The target is a nuclear transport factor 2 family protein from an unclassified Novosphingobium, possibly just one domain of it.

Target sequence: MSEELLQQMLDYKEIIELKARFGRLADAKDWEGFKNVFTPDATFDLGNGQLMHGGETYAYAVRDMLKGATSLHRFLMPEITFEGPTEARGIWMINDYNEWQPDPKTGERCGYKGYGREYETYRKINGAWKITSWRLRYDRLDPLPREPLPKSIAGGPDTLRDDAYLSAVVNPRGS

The starting binder was a 68-residue minibinder: MEFEFTPKEAQVAAEFFLNVAAFLEKSDEERKEQIKEEMKLDDEEAEKKLKKFKEFLDKYFGEIKINR

Predicted complex (target, then binder):
């Protein structure tokens, strides 16, 4: 395997993990960490080719919208194309879930589920990959059902602890 | 400055943010009617919400001229 191909495989891993941090940090409401996945001059296209400018600007817009919300952003099945040692493009499928508190007047759920695609470009800067342009296109945006699923089939709190999970994974029986 | 939204405001703001092209192509009357329908508001309250959503979008999109 050439050194160039090995480096490209490592860069692919870093871009995948960068996108994972994009979702995780937004869901955790870590807006300082979230803004740092972008270059300072990053651009964001949310509809018509008119662009929002700046990773910090985008991060603070998302902060304002998602204050008090539970969000779950999932990115999957990327197609990554390298255009040089420090430049790449990506296409991601997305599913997201966003829910705010119920409407205090009516008790109705406030939120939606989205299904779509994100198109990104990346640059490697000072040894780190960052998102330099980002475009979202929803294919479907559904309201939440009026009634949530019963607790017996809806997700509960994560009951796996790190120690219990690690013990099962790192110490399998009799294999 | 950080915007503060009620839950329903936040949902509607997110919907406008996620498809700013559709928002920009509408007249203020069309935007207001959409807000009235989605938020179940009278005309005066919908006008107040429209103003708030425009301020939010103007802040973060900057020099985008929202059709008034």
């Amino acid at each position: 395997m050439s050194e160039e191909l090995l480096q490209q495989m490592l860069d692919y891993k870093e871009i995948i993990e960068l996108k994972a941090r994009f979702g995780r940090l937004a869901d955790a409401k870590d807006w300082e960490g979230f803004k740092n996945v972008f270059t300072p001059d990053a651009t964001f296209d949310l509809g018509n080719g008119q662009l929002m400018h700046g990773g910090e600007t985008y991060a603070y817009a998302v902060r304002d919208m998602l204050k008090g919300a539970t969000s779950l952003h999932r990115f999957l099945m990327p197609e990554i194309t390298f255009e040089g040692p420090t430049e790449a493009r990506g296409i991601w499928m997305i599913n997201d879930y966003n829910e705010w508190q119920p409407d205090p007047k009516t008790g109705e759920r406030c939120g939606y589920k989205g299904y779509g695609r994100e198109y990104e470009t990346y640059r490697k800067i000072n040894g780190a990959w960052k998102i330099t342009s980002w475009r979202l296109r929803y294919d479907r945006l559904d309201p939440l059902p009026r009634e949530p699923l019963p607790k017996s089939i809806a997700g509960g709190p994560d009951t796996l602890r790190d120690d219990a999970y690690l013990s099962a994974v790192v110490n399998p029986r009799g294999s | 400055m950080e915007f503060e939204f009620t839950p329903k405001e936040a949902q509607v703001a997110a919907e406008f943010f996620l498809n700013v092209a559709a928002f920009l192509e509408k007249s203020d009357e069309e935007r207001k009617e959409q807000i009235k329908e989605e938020m179940k508001l009278d005309d005066e309250e919908a006008e107040k919400k429209l103003k708030k959503f425009k301020e939010f979008l103007d802040k973060y999109f900057g020099e985008i001229k929202i059709n008034r």

The site spans a target helix carrying Ala61, Asp64 and Met65, strand residues including Leu46, Met52 and Tyr112, and loops bearing Trp100 and Cys110. Every complex here was modelled, so structures and binding outcomes alike are predictions, not measurements.

## Mutant 1: Q11T/I64H

Scored against the target, Q11T/I64H gave a predicted loss in affinity. In the binder's first helix, Thr11 kept glutamine's hydrogen bond to the target's Gly111 backbone but lost its packing against Trp100 and Cys110. Loop residue His64 added a backbone hydrogen bond at target Leu51. Either substitution could be responsible.

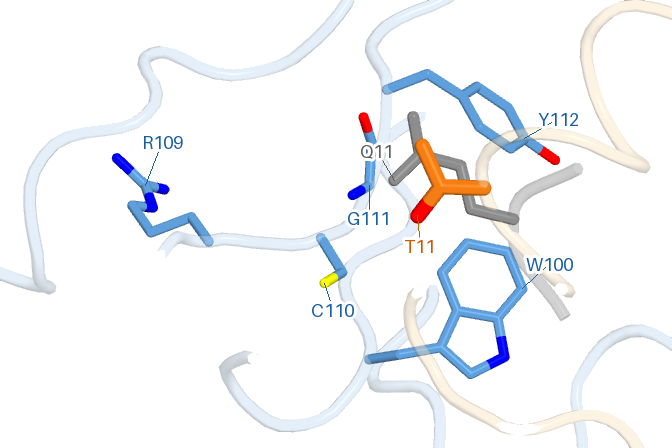
Q11T near target Trp100, Cys110 and Gly111, with the old side chain gray, the new one orange and target residues blue. These views use one predicted model apiece and draw its polar contacts as dashes; the description keeps to bonds found in a majority of the models.

## Mutant 2: V20K/F61S

All told, V20K/F61S was predicted to bind more weakly than the starting design. The binder's loop residue Phe61 had rested on target Met52, which serine hardly reached, while position 20 stayed marginal. Losing the ring may have mattered, though it was not tested alone.

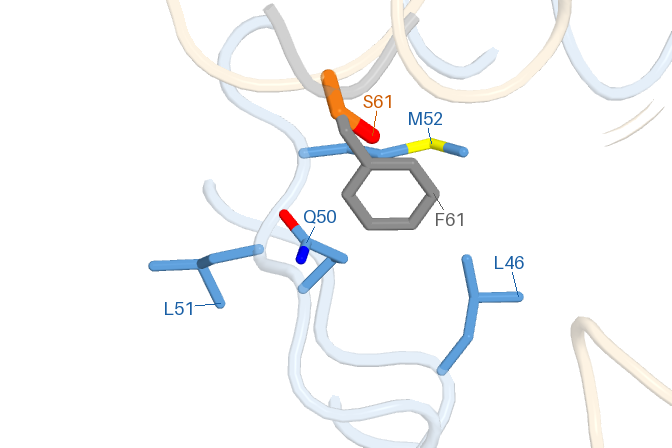
F61S beside target Leu46, Gln50, Leu51 and Met52.

## Mutant 3: Y60R

With Y60R, predicted binding was poorer. Tyr60, in the binder's third helix, had lain against the target's Thr57, Tyr60, Ala61 and Asp64, making hydrogen bonds too. The mutant could not be placed reliably, so any explanation is tentative, but flexible arginine may replace a flat ring badly.

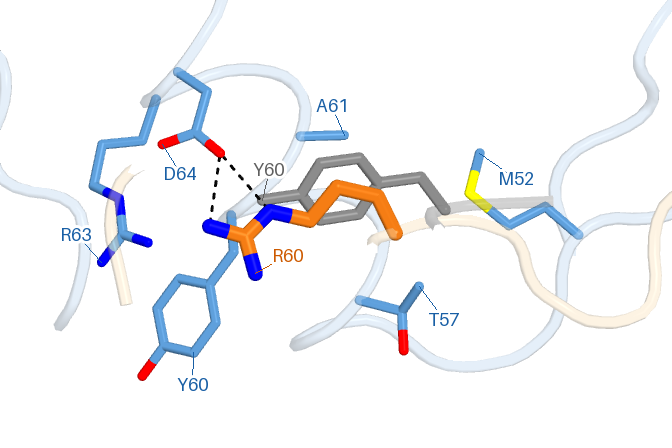
Y60R near target Thr57, Tyr60, Ala61 and Asp64.

## Mutant 4: F3M/Q11A

F3M/Q11A brought a computed drop in affinity. Near the binder's N-terminus, Met3 kept the backbone hydrogen bond to target Asp64 but not phenylalanine's packing. Ala11 still touched target Trp100 and Cys110 but could not hydrogen-bond to Gly111. Both losses may have counted, and the starting design stood.

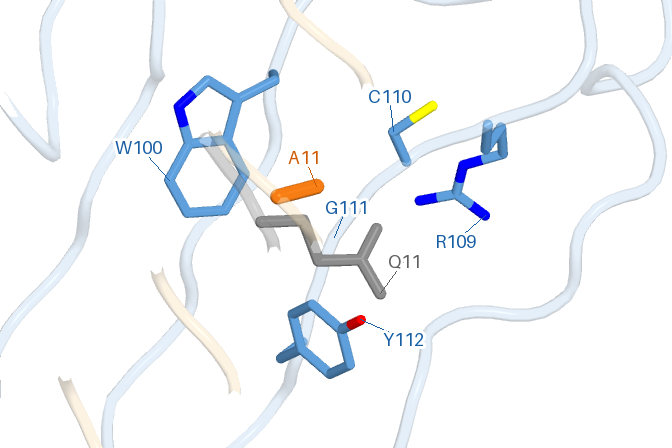
Q11A beside target Trp100, Cys110 and Gly111.

## Mutant 5: V20P

Overall, V20P was predicted to bind more strongly, and became the best design so far. Valine had only grazed target Leu46, whereas proline packed against it, and binder Phe56 and Phe61 gained contact with target Ala61. Proline restricts the backbone and may have steadied this loop just beyond the first helix.

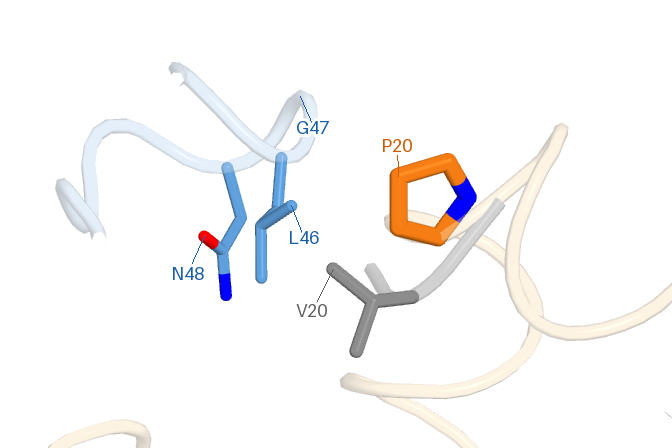
V20P beside target Leu46, Gly47 and Asn48.

## Mutant 6: A13V

Adding A13V was expected to weaken binding. Ala13, in the binder's first helix, had sat against target Met65, but the larger valine scarcely touched it. A branched side chain probably fitted this close approach poorly.

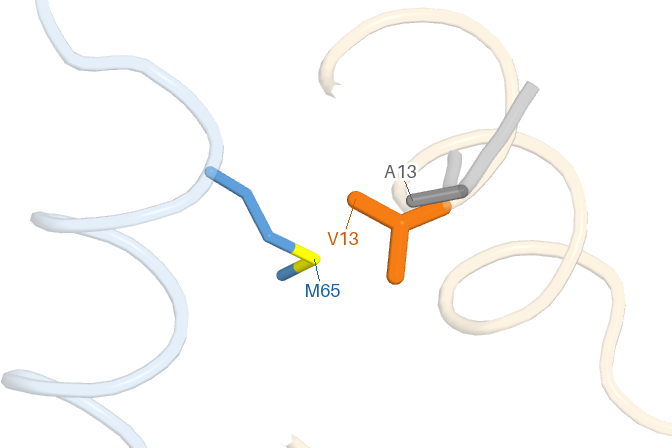
A13V next to target Met65.

## Mutant 7: A21G

A21G gave a predicted gain in affinity and was carried forward with V20P. Like alanine, glycine made a main-chain hydrogen bond with target Leu46, while binder Gln11 and Ala14 gained contacts around target Tyr112 and Trp100. Removing the methyl perhaps let the loop settle more comfortably.

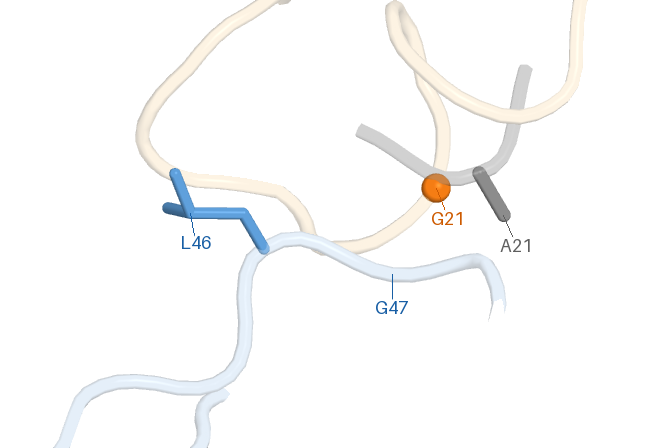
A21G beside target Leu46 and Gly47.

## Mutant 8: L18T

L18T was modelled as binding far more weakly than the best design so far. Leu18, in the binder's first helix, had packed against target Met65; threonine merely brushed Tyr112, Leu136 and Tyr138. Shorter and polar, it presumably left this hydrophobic space underfilled.

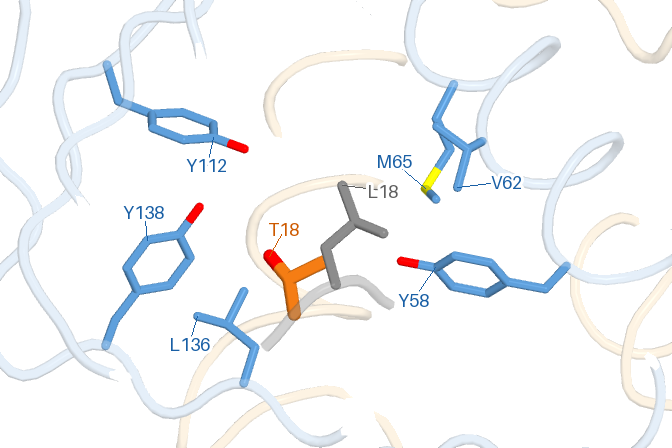
L18T among target Met65, Tyr112, Leu136 and Tyr138.

## Mutant 9: A14F/F61Y

With A14F/F61Y, expected binding was much poorer. On the binder's first helix, Phe14 added target Met65 to alanine's contacts with Trp100 and Tyr112. Tyr61 kept target Met52 but exchanged Leu46, Tyr58 and Ala61 for Gln50 and Leu51. Crowding at 14 or a hydroxyl unwelcome at 61 could explain it.

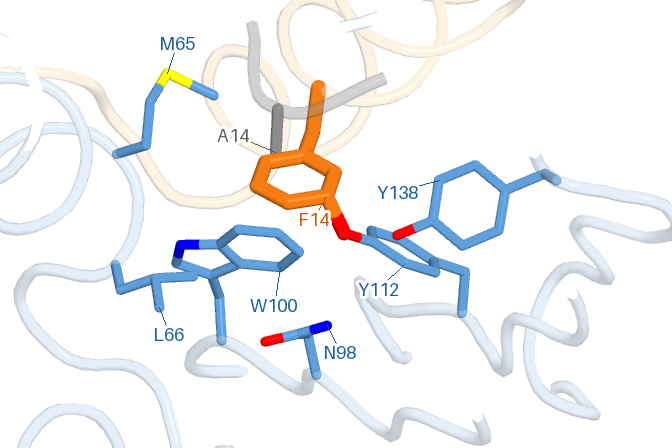
A14F among target Met65, Trp100 and Tyr112.

## Mutant 10: E25W/E63D

E25W/E63D produced a large predicted loss in affinity. Binder Glu25 had packed on target Asn48 and hydrogen-bonded to its backbone, while Glu63 only skimmed Gln50. Neither new loop residue held a lasting contact. Glu25 had more to lose, but the effects cannot be separated.

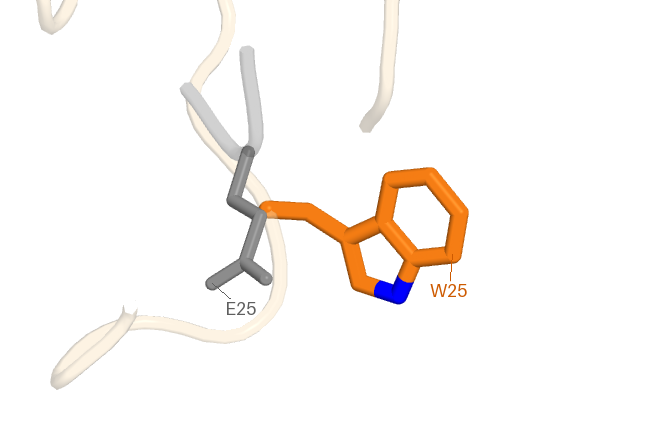
E25W, with the old binder laid onto the new pose and no target residue close enough to draw.

## Mutant 11: F61I

On balance, F61I was predicted to bind less tightly. Isoleucine kept the contacts with target Leu46 and Met52 but lost Tyr58 and Ala61. Hydrophobicity alone seemed insufficient: the phenyl ring bridged the target's strands and helix.

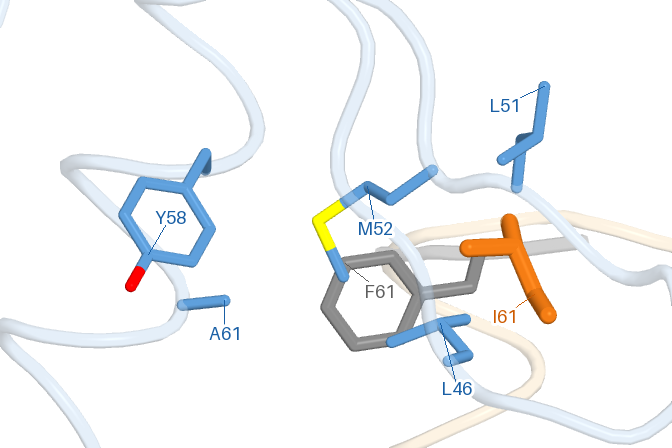
F61I among target Leu46, Met52, Tyr58 and Ala61.

## Mutant 12: G21T

Making G21T lowered the expected binding. Threonine touched target Gly47, but the main-chain hydrogen bond with Leu46 went, and neighbouring binder Pro20 left target Asp45 and Leu136. As with alanine, a side chain here seemed to hinder the loop's fit.

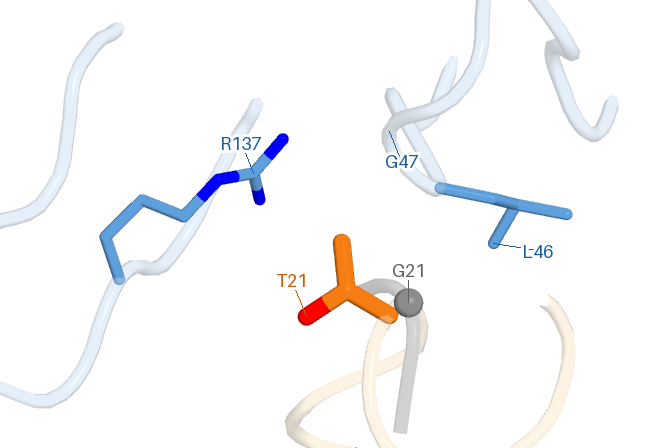
G21T beside target Leu46, Gly47 and Arg137.

## Mutant 13: F3N/Y60A

For F3N/Y60A, computed affinity fell sharply. Asn3 lost phenylalanine's packing and backbone hydrogen bond at target Asp64, and Ala60 kept only target Ala61 from tyrosine's broad footprint. Both rings had covered Asp64, so together the substitutions probably loosened the hold on that helix.

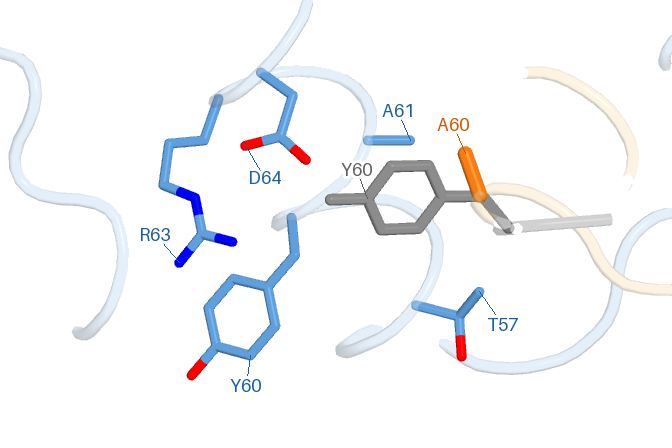
Y60A near target Thr57, Tyr60, Ala61 and Asp64.

## Mutant 14: A13I

All told, A13I was predicted to bind much more weakly. Like valine, isoleucine made only glancing contact with target Met65, and binder Glu25 lost its hydrogen bond to target Asn48. Again, branched bulk seemed to disturb a fit that suited alanine.

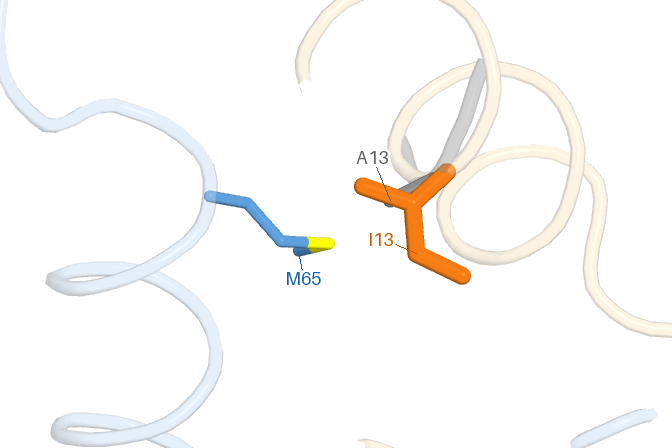
A13I next to target Met65.

## Mutant 15: K8R/L24V

With K8R/L24V, predicted binding improved, making this the best design so far. Early in the binder's first helix, Arg8 kept lysine's contact with target Cys110 and added a salt bridge to Glu108 and a hydrogen bond to the Arg109 backbone, despite the like charge of Arg146 nearby. Loop residue Val24 touched target Leu46 as leucine had. The contacts point to arginine, but it was never isolated.

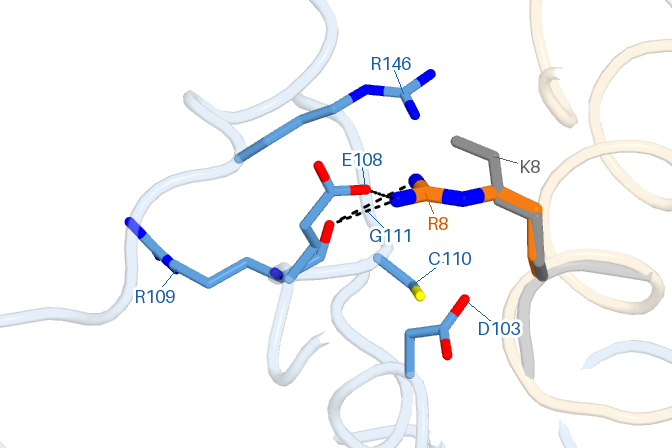
K8R among target Glu108, Arg109, Cys110 and Arg146.

## Mutant 16: F5Q

F5Q showed a steep predicted decline in affinity. Binder Phe5 had lain on target Met65, whereas glutamine found no stable partner, and binder Phe3 lost its backbone hydrogen bond to target Asp64. The ring probably anchored the N-terminal loop.

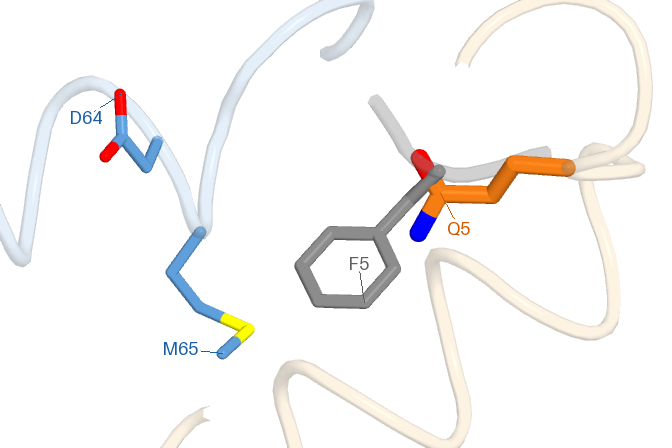
F5Q beside target Asp64 and Met65.

## Mutant 17: P7E

Finally, P7E was modelled as a far weaker binder. Glutamate kept proline's contacts with target Gln101 and Cys110 but traded Pro104 for Trp100, and binder Gln11 lost its hydrogen bond to target Gly111. Proline may have set the start of the first helix against this target loop.

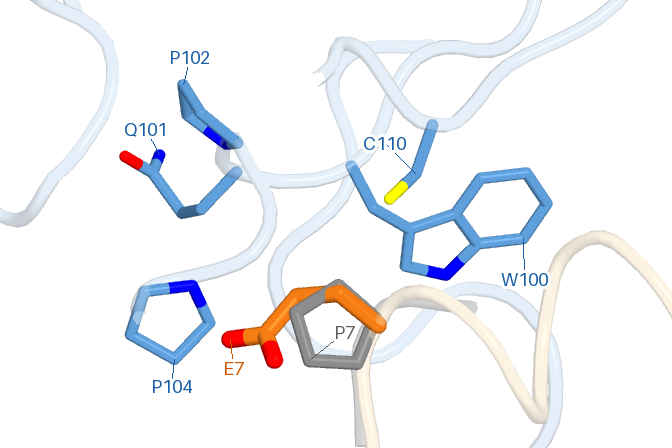
P7E among target Trp100, Gln101, Pro104 and Cys110.

## The final design

The best design overall carried K8R/V20P/A21G/L24V. It had a confidently modelled interface and was predicted to bind far better than the start.

Final sequence: MEFEFTPREAQVAAEFFLNPGAFVEKSDEERKEQIKEEMKLDDEEAEKKLKKFKEFLDKYFGEIKINR

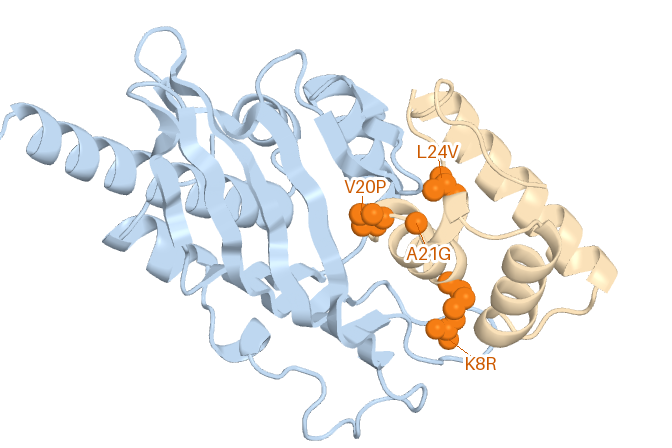
The final complex, target pale blue and binder pale orange, with side chains that differ from the start as orange spheres.

## What this target wants

The predictions favor hydrophobic cover for target Met65, with each binder side chain matched to its space: phenylalanine at 5, leucine at 18 and a small alanine at 13. Nearby, they favor binder Tyr60 lying along the target helix and Phe61 spanning target Leu46, Met52, Tyr58 and Ala61.

At target Leu46, they favor a binder loop with Pro20 for packing and Gly21 for a close backbone hydrogen bond. Around target Trp100 and Cys110, they favor binder Pro7. Binder Arg8 reaching target Glu108, Gln11 bonding to Gly111 and Glu25 bonding to Asn48 also look useful, though those positions changed only in double mutants.

The predictions argue against branched residues at binder positions 13 and 21, polar replacements at 5 and 18, glutamate at 7, and giving up the rings at 60 and 61.